The binder covers a largely nonpolar patch on a PaaI family thioesterase from Lactococcus. One side of the patch is a loop near the target's N-terminus, bearing leucine, threonine and proline. The other is the end of a helix, where a phenylalanine and a leucine lead into a loop containing aspartates. Every structure and outcome described here comes from computation, and no affinity has been measured.

The target sequence: MTLIEQLDIQNLVLTPTGFTAQMPLGDFHAQPQGFLNGGATLAFAEVAAGMASNFLLDDKHFAVGQAVNGNHLNPTKAAGILFAQGLLLHKGGRTHVWELKFTDAREVLVAQATVTNAIVAKRYE

The starting binder, a minibinder of 67 residues: ETLAETKARIRRILDRIERFYGPDSPYARKARIMGQHVVAYPDDPQAARFMARLERMLREVEREERQ

Here is the predicted structure of the unmutated complex.
Amino acid sequence: MTLIEQLDIQNLVLTPTGFTAQMPLGDFHAQPQGFLNGGATLAFAEVAAGMASNFLLDDKHFAVGQAVNGNHLNPTKAAGILFAQGLLLHKGGRTHVWELKFTDAREVLVAQATVTNAIVAKRYE
Amino acid sequence: ETLAETKARIRRILDRIERFYGPDSPYARKARIMGQHVVAYPDDPQAARFMARLERMLREVEREERQ
């Protein structure tokens, strides 16, 4: 099973300003104390923002993750669902910048992240 | 073109794509995400781009079915 398959990102919805998505949490996402592993949240950020960028691009370009930066703000158990809301802060010809907010079912802000994607031309295939 | 007509056209396209590639294929998943956007946000400029991409995917399926 790949990392993306194990993350189990679901219900990606593209909006005019960004996207929403969900990640059901289980043992794969847990750190040893049973809380959500911050690394799983950052992986969610990078994968979802990458998918969203690729939807915005024509078939002559693709998005490559360049940077992921995040703040883990409130601990939560690795149970239930983590909700992501992505906002496209910058849509450039060479760079997309996304801001992501992650909330639990009670709307508590679990984490915030920024993802920078480099936009690369598809050539020499 | 009304929203109802657009929804019906998208459903027909998705049914064809899902049948040909499988409902759980990456292609079917991608088509569903684009179709959801067109229905939810028909006035967003990206909706027209997604509709054109869905139409292209349908034409590709039709060509391959003729073989």

At the outset, the binder's second helix lays K30 and M34 against target F55, while binder I33 spans target L12, L14 and F55. Binder H37, from the same helix, and Y41 and D44, in the loop after it, cover the target's L14 to P16 stretch. From the third helix, binder F50 rests on target L14 and F55, and binder Q46 and R53 hydrogen bond to the backbone of target F55. Each round mutates the current lead, initially this design, and is compared with it. Mutations always refer to the binder.

What happens in round 1, with Y41R in the binder's loop and F50M in its third helix?

The modelled interface deteriorates sharply, and the variant cannot be placed on the target with confidence. Binder Y41 had rested on target T15 and P16, and binder F50 on target L14 and F55. Both mutations trade a flat aromatic ring for a flexible chain, and arginine also brings a charge to an uncharged surface. Losing either ring could be responsible, but the pair cannot tell us which. The starting design stays in place.

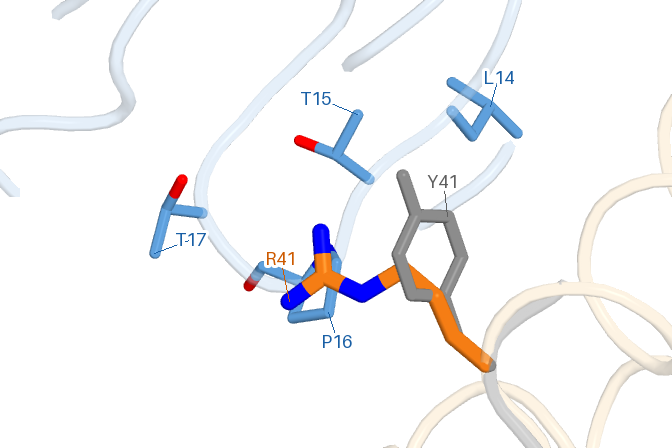
Y41R, laid onto the earlier pose beside target L14, T15, P16 and T17, with the old side chain gray, the new one orange and target residues blue. Each close-up shows one of several predicted models, with close polar atoms joined by dashes; the discussion ignores those that don't recur across predictions.

How does the binder fare in round 2, with R29Y in the second helix and Y41L in the loop?

Its modelled interface deteriorates severely, leaving no reliable pose. Binder R29 had only grazed target I9, whereas Y41 covered target T15 and P16. That makes Y41L the likelier cause, although the new tyrosine could also interfere. Leucine is hydrophobic, but it lacks the broad face that an aromatic ring can present to a proline. Neither mutation is kept.

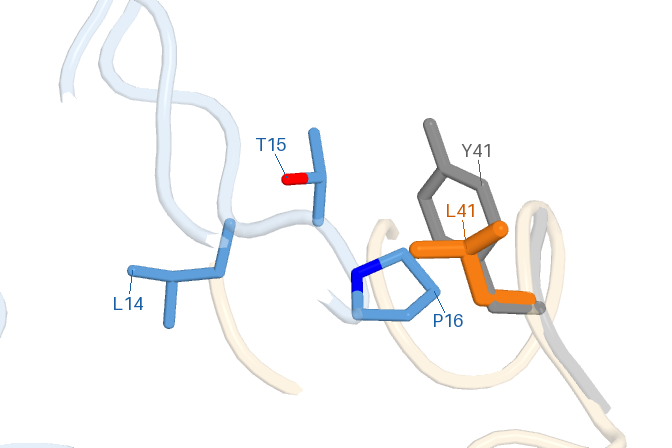
Y41L, laid onto the earlier pose, with target L14, T15 and P16.

Round 3 combines K30E, I33V, D44G and R53P. What follows?

A large deterioration of the modelled interface follows, with no dependable placement of the binder. All four positions had touched the target. Valine shortens the side chain that spanned target L12, L14 and F55, glutamate reverses the charge beside target F55, and glycine removes the side chain lying on target P16. Proline cannot reproduce the hydrogen bond from binder R53 to the target's F55 backbone, and may also distort the third helix. Any of these could contribute, and the set is dropped.

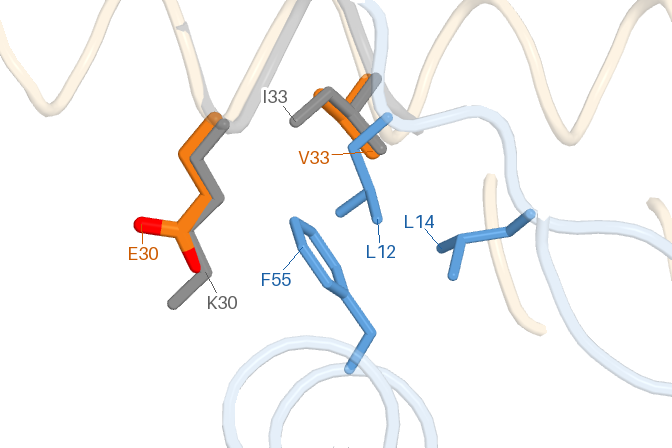
I33V and K30E, laid onto the earlier pose, with target L12, L14 and F55.

What do M34F and H37Q, both in the second helix, do in round 4?

Together they make the modelled interface deteriorate markedly, and the pose becomes uncertain. Binder M34 had lain against target F55, where a rigid phenylalanine may fit less easily than a pliable methionine. Binder H37 had touched target T15 and hydrogen bonded to the backbone of target L14. Glutamine can form hydrogen bonds too, but has no ring to lay against the loop. The two effects cannot be separated, and the starting design remains the current lead.

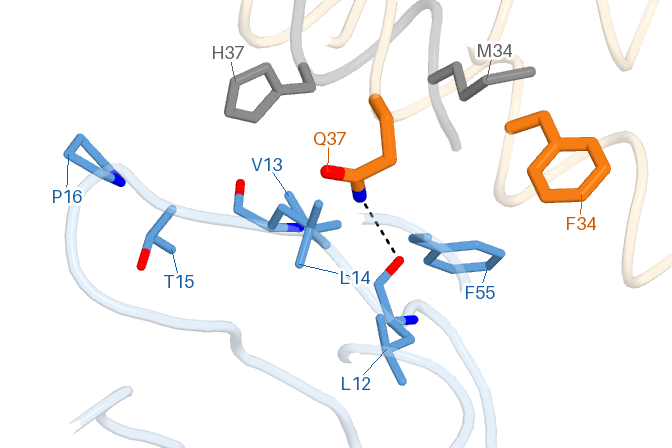
H37Q and M34F, with target L12, V13, L14, T15, P16 and F55.

And in round 5, when the same helix receives K30M and H37F?

The modelled interface improves. Binder F37 gives up the histidine's hydrogen bond but lies across target L14, T15 and P16, while M30 touches target F55 as the lysine did. Elsewhere, binder Q46 loses its hydrogen bond to the target's F55 backbone. A plausible reading is that broader nonpolar coverage of the target loop outweighs the lost polar contacts, though neither mutation is tested alone. Both are carried into the new lead.

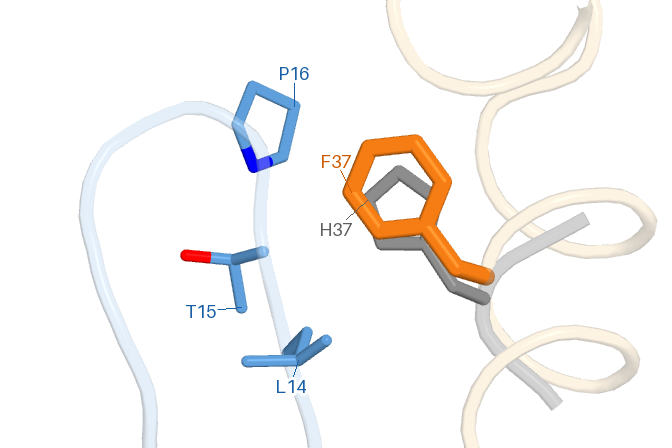
H37F, with target L14, T15 and P16.

What is the effect of Y41N by itself, in round 6?

With this single mutation the modelled interface deteriorates drastically, and no convincing pose remains. The tyrosine had covered target T15 and P16, and a small polar asparagine offers far less surface to them. Here the loss can be assigned to binder position 41. Since arginine and leucine there also appeared in variants that fared badly, the large aromatic side chain is probably what matters. The current lead keeps Y41.

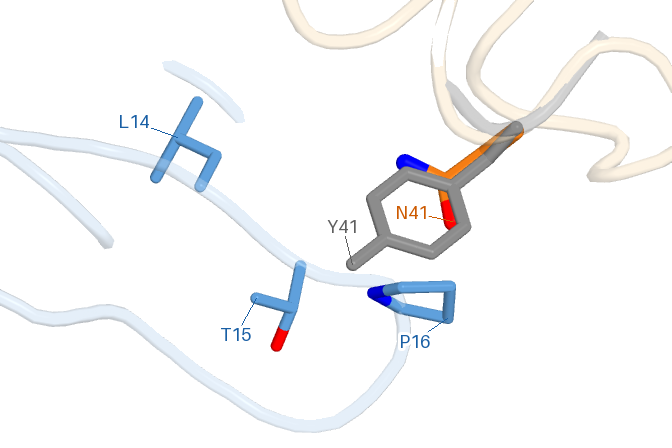
Y41N, laid onto the earlier pose, with target L14, T15 and P16.

Round 7 puts Q46E and R53L into the third helix. How does that turn out?

The modelled interface deteriorates steeply, to the point that the binder has no trustworthy position. In the current lead, binder Q46 leans on target L56, and glutamate would put a negative charge against that leucine. Binder R53 donates a hydrogen bond to the backbone of target F55, which a leucine side chain cannot do. Either mismatch might be enough, and both mutations are discarded.

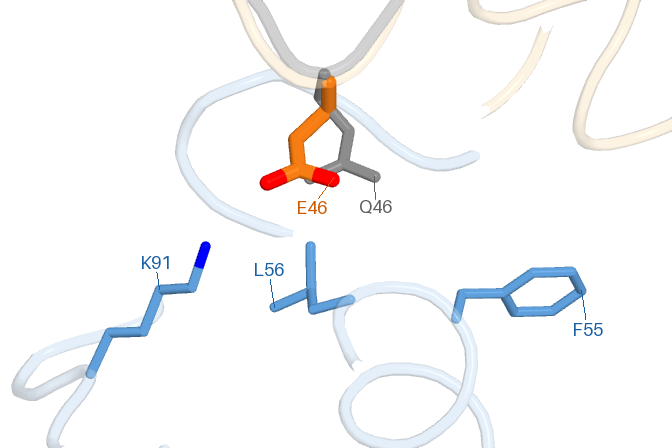
Q46E, laid onto the earlier pose, with target F55, L56 and K91.

What about R53K alone, in round 8?

The modelled interface is essentially unchanged. The arginine's hydrogen bond to the target's F55 backbone disappears, and the lysine only brushes target D59. That particular bond therefore seems dispensable, at least when a long, positively charged side chain remains. With nothing gained, the current lead retains R53.

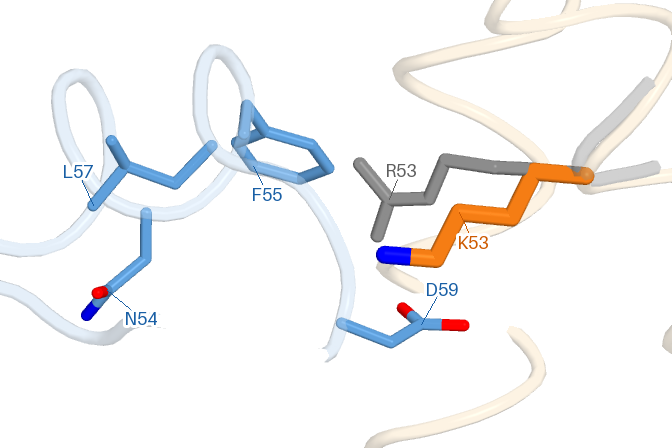
R53K, with target N54, F55, L57 and D59.

In round 9, what comes of M30N in the second helix?

An improvement in the modelled interface comes of it, and the variant becomes the current lead. Binder N30 sits against target F55, just as the methionine did, so the contacts do not explain the gain. The result does suggest that this position can touch the target's phenylalanine without needing a long hydrophobic side chain.

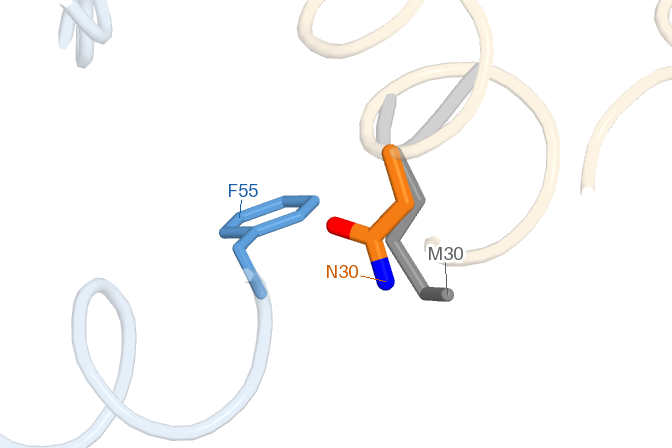
M30N, with target F55.

Round 10 brings D15R in the first helix, along with Q46L, R49H and R53K in the third. What is the result?

The modelled interface improves, and all four mutations are carried forward. Binder R49 had placed a positive charge near target K91, whereas H49 hydrogen bonds to the backbone of target F55 and L56. Binder K53 bonds to the backbone of target L57, where the arginine had reached that of F55, and the unmutated binder R56 gains a salt bridge with target D59. Binder L46 keeps the contact with target L56, now leucine against leucine. Binder position 15 makes no lasting contact before or after.

Relief of charge repulsion and a better match to the backbone at the end of the target helix are reasonable explanations. No one mutation can take the credit, and R53K alone made no difference in round 8.

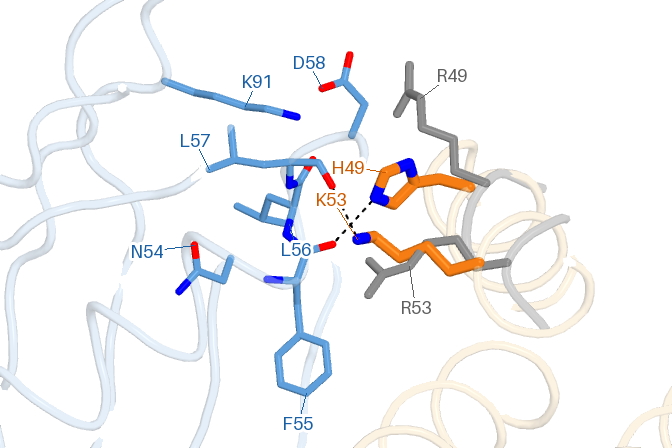
R49H and R53K, with target N54, F55, L56, L57, D58 and K91.

How does K53M, on its own, perform in round 11?

It causes the modelled interface to deteriorate greatly, with no credible pose left. Methionine is about as long as lysine, but carries no charge and cannot donate the hydrogen bond to the target's L57 backbone. Lysine was tolerated in round 8 without such a bond, so the positive charge, near the target's D58 and D59, may be the more important loss. This also fits the poor showing of variants with proline or leucine here. Binder K53 stays.

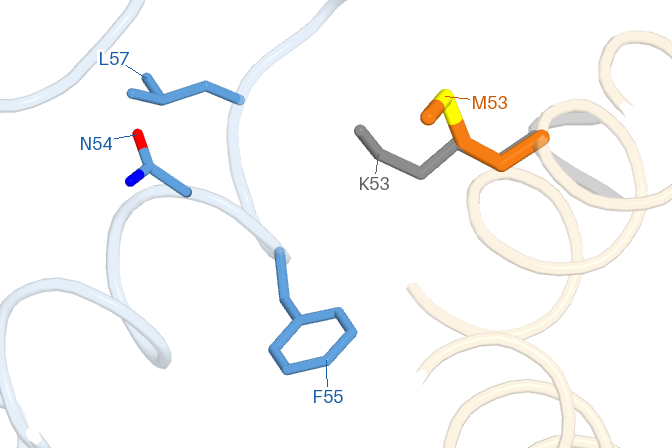
K53M, laid onto the earlier pose, with target N54, F55 and L57.

Where do F37I, Y41L, H49I and F50S take the design in round 12?

The modelled interface deteriorates heavily, and the binder's placement is no longer reliable. Binder F37 and Y41 had covered the target loop around T15 and P16, and binder F50 had bridged target L14 and F55. All of those rings are removed, and isoleucine cannot make the hydrogen bonds of binder H49. The loss is unsurprising, but cannot be apportioned among the mutations. None is adopted.

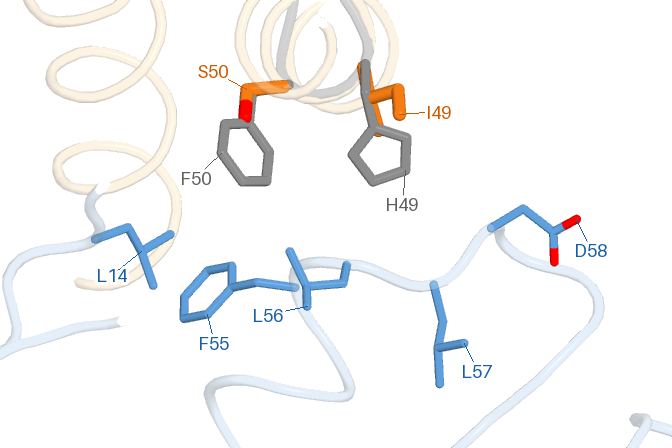
H49I and F50S, laid onto the earlier pose, with target L14, F55, L56, L57 and D58.

What happens with M34A, F37Y, F50Y and K53Y in round 13?

The deterioration of the modelled interface is large, and no pose can be trusted. Alanine removes most of the side chain that met target F55. The tyrosines at binder positions 37 and 50 keep their rings but add hydroxyls near target L14, where they may lack room or partners. K53Y removes the positive charge, as K53M did, and might account for the result by itself. This round therefore says little about the individual swaps, and the current lead stands.

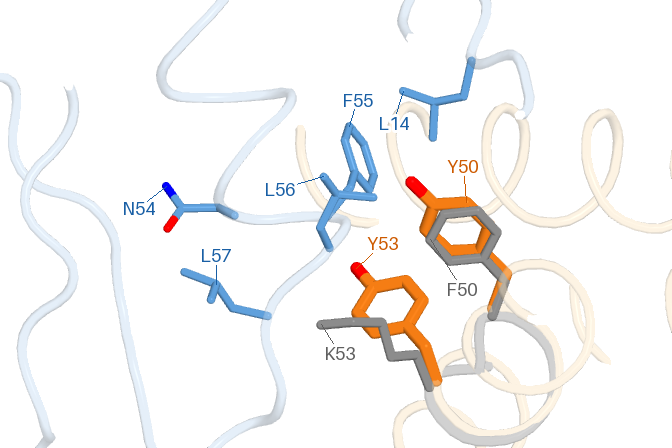
F50Y and K53Y, laid onto the earlier pose, with target L14, N54, F55, L56 and L57.

Round 14 pairs F37V with F50W. How does the interface respond?

In the model it deteriorates badly, and the binder finds no well-supported position. Valine is probably too short to cover target L14, T15 and P16 as binder F37 did. Tryptophan may be too bulky for the place binder F50 occupied against target L14 and F55. Either could be at fault, and both phenylalanines are retained.

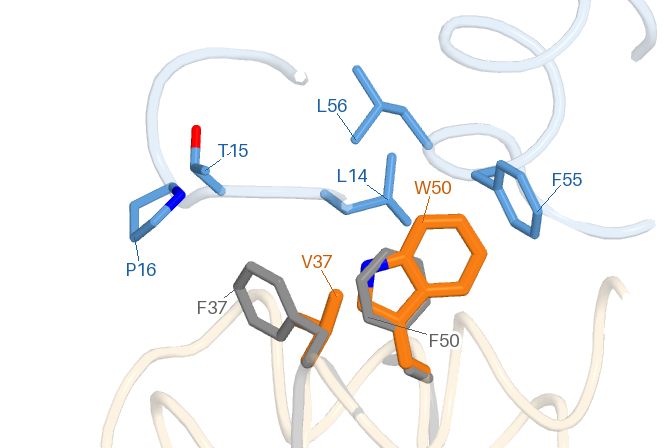
F37V and F50W, laid onto the earlier pose, with target L14, T15, P16, F55 and L56.

What do L3P and I17V in the first helix, with P26Q and N30D in the second, do in round 15?

They leave the modelled interface about where it was. Binder positions 3, 17 and 26 have no persistent contact with the target in either design. Binder D30 touches target F55 as the similarly shaped asparagine did, so a negative charge appears tolerable there, at least in this combination. The current lead is not replaced.

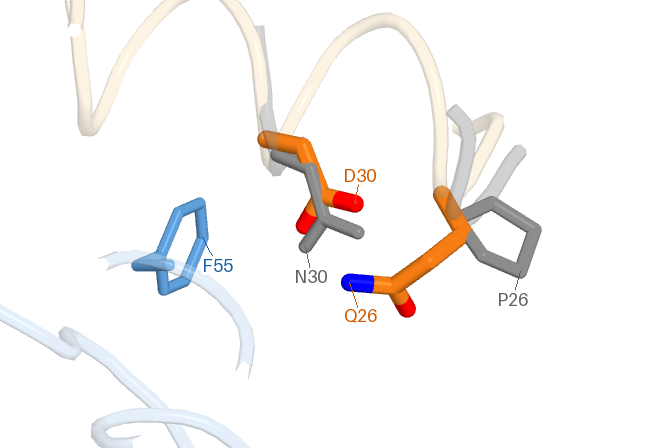
N30D and P26Q, with target F55.

And R59A, in the binder's third helix, in round 16?

The modelled interface holds steady. Neither the arginine nor the alanine stays in contact with the target, which probably explains why trimming this side chain matters so little. The mutation is not carried forward.

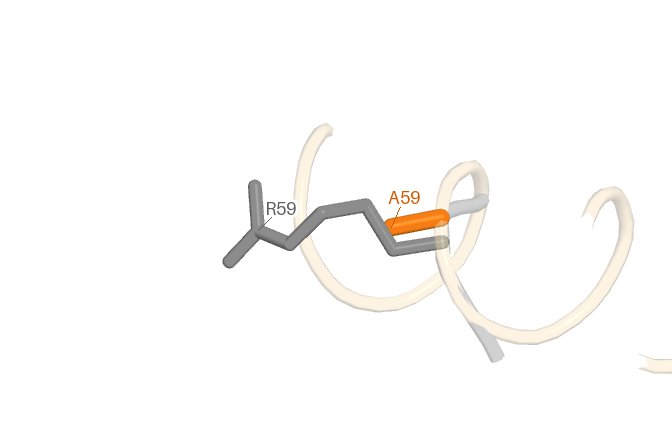
R59A, with no target residue close enough to be drawn.

Which design is best overall?

It is the one from round 10, which differs from the start by D15R, K30N, H37F, Q46L, R49H and R53K. Its modelled interface is greatly improved over the starting design's and is predicted with confidence.

The final sequence: ETLAETKARIRRILRRIERFYGPDSPYARNARIMGQFVVAYPDDPLAAHFMAKLERMLREVEREERQ

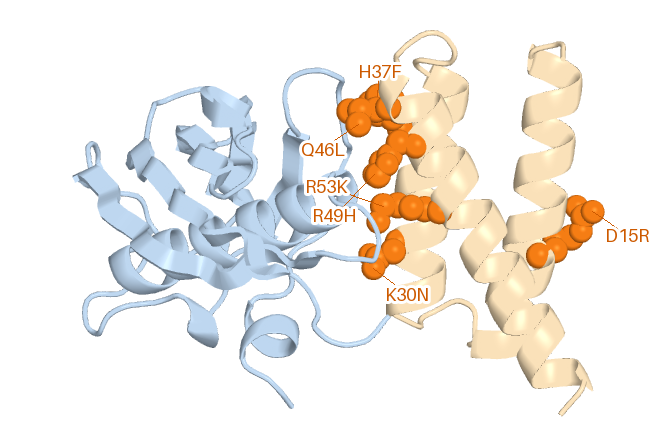
The whole final complex, with the target pale blue, the binder pale orange and the side chains that differ from the start as orange spheres.

What does this target want from a binder?

The predictions favor close nonpolar coverage of target L12, L14, P16 and F55. Binder F37 and Y41 lay aromatic rings on the target loop, with D44 alongside, while I33, M34 and F50 gather around target F55 and L46 meets target L56. Of these, Y41 has the most direct support, since the others were changed only in combinations or not in isolation from another suspect. At binder position 30, asparagine is favored over methionine, and aspartate appears acceptable.

Where the target helix ends, the predictions favor polar partners: binder H49 for the backbone of target F55 and L56, a positive side chain such as lysine at binder position 53, and binder R56 opposite target D59. They argue against replacing Y41 with a small polar residue or removing the charge at position 53. More tentatively, they discourage resizing the phenylalanines at 37 and 50, or placing a positive charge near target K91.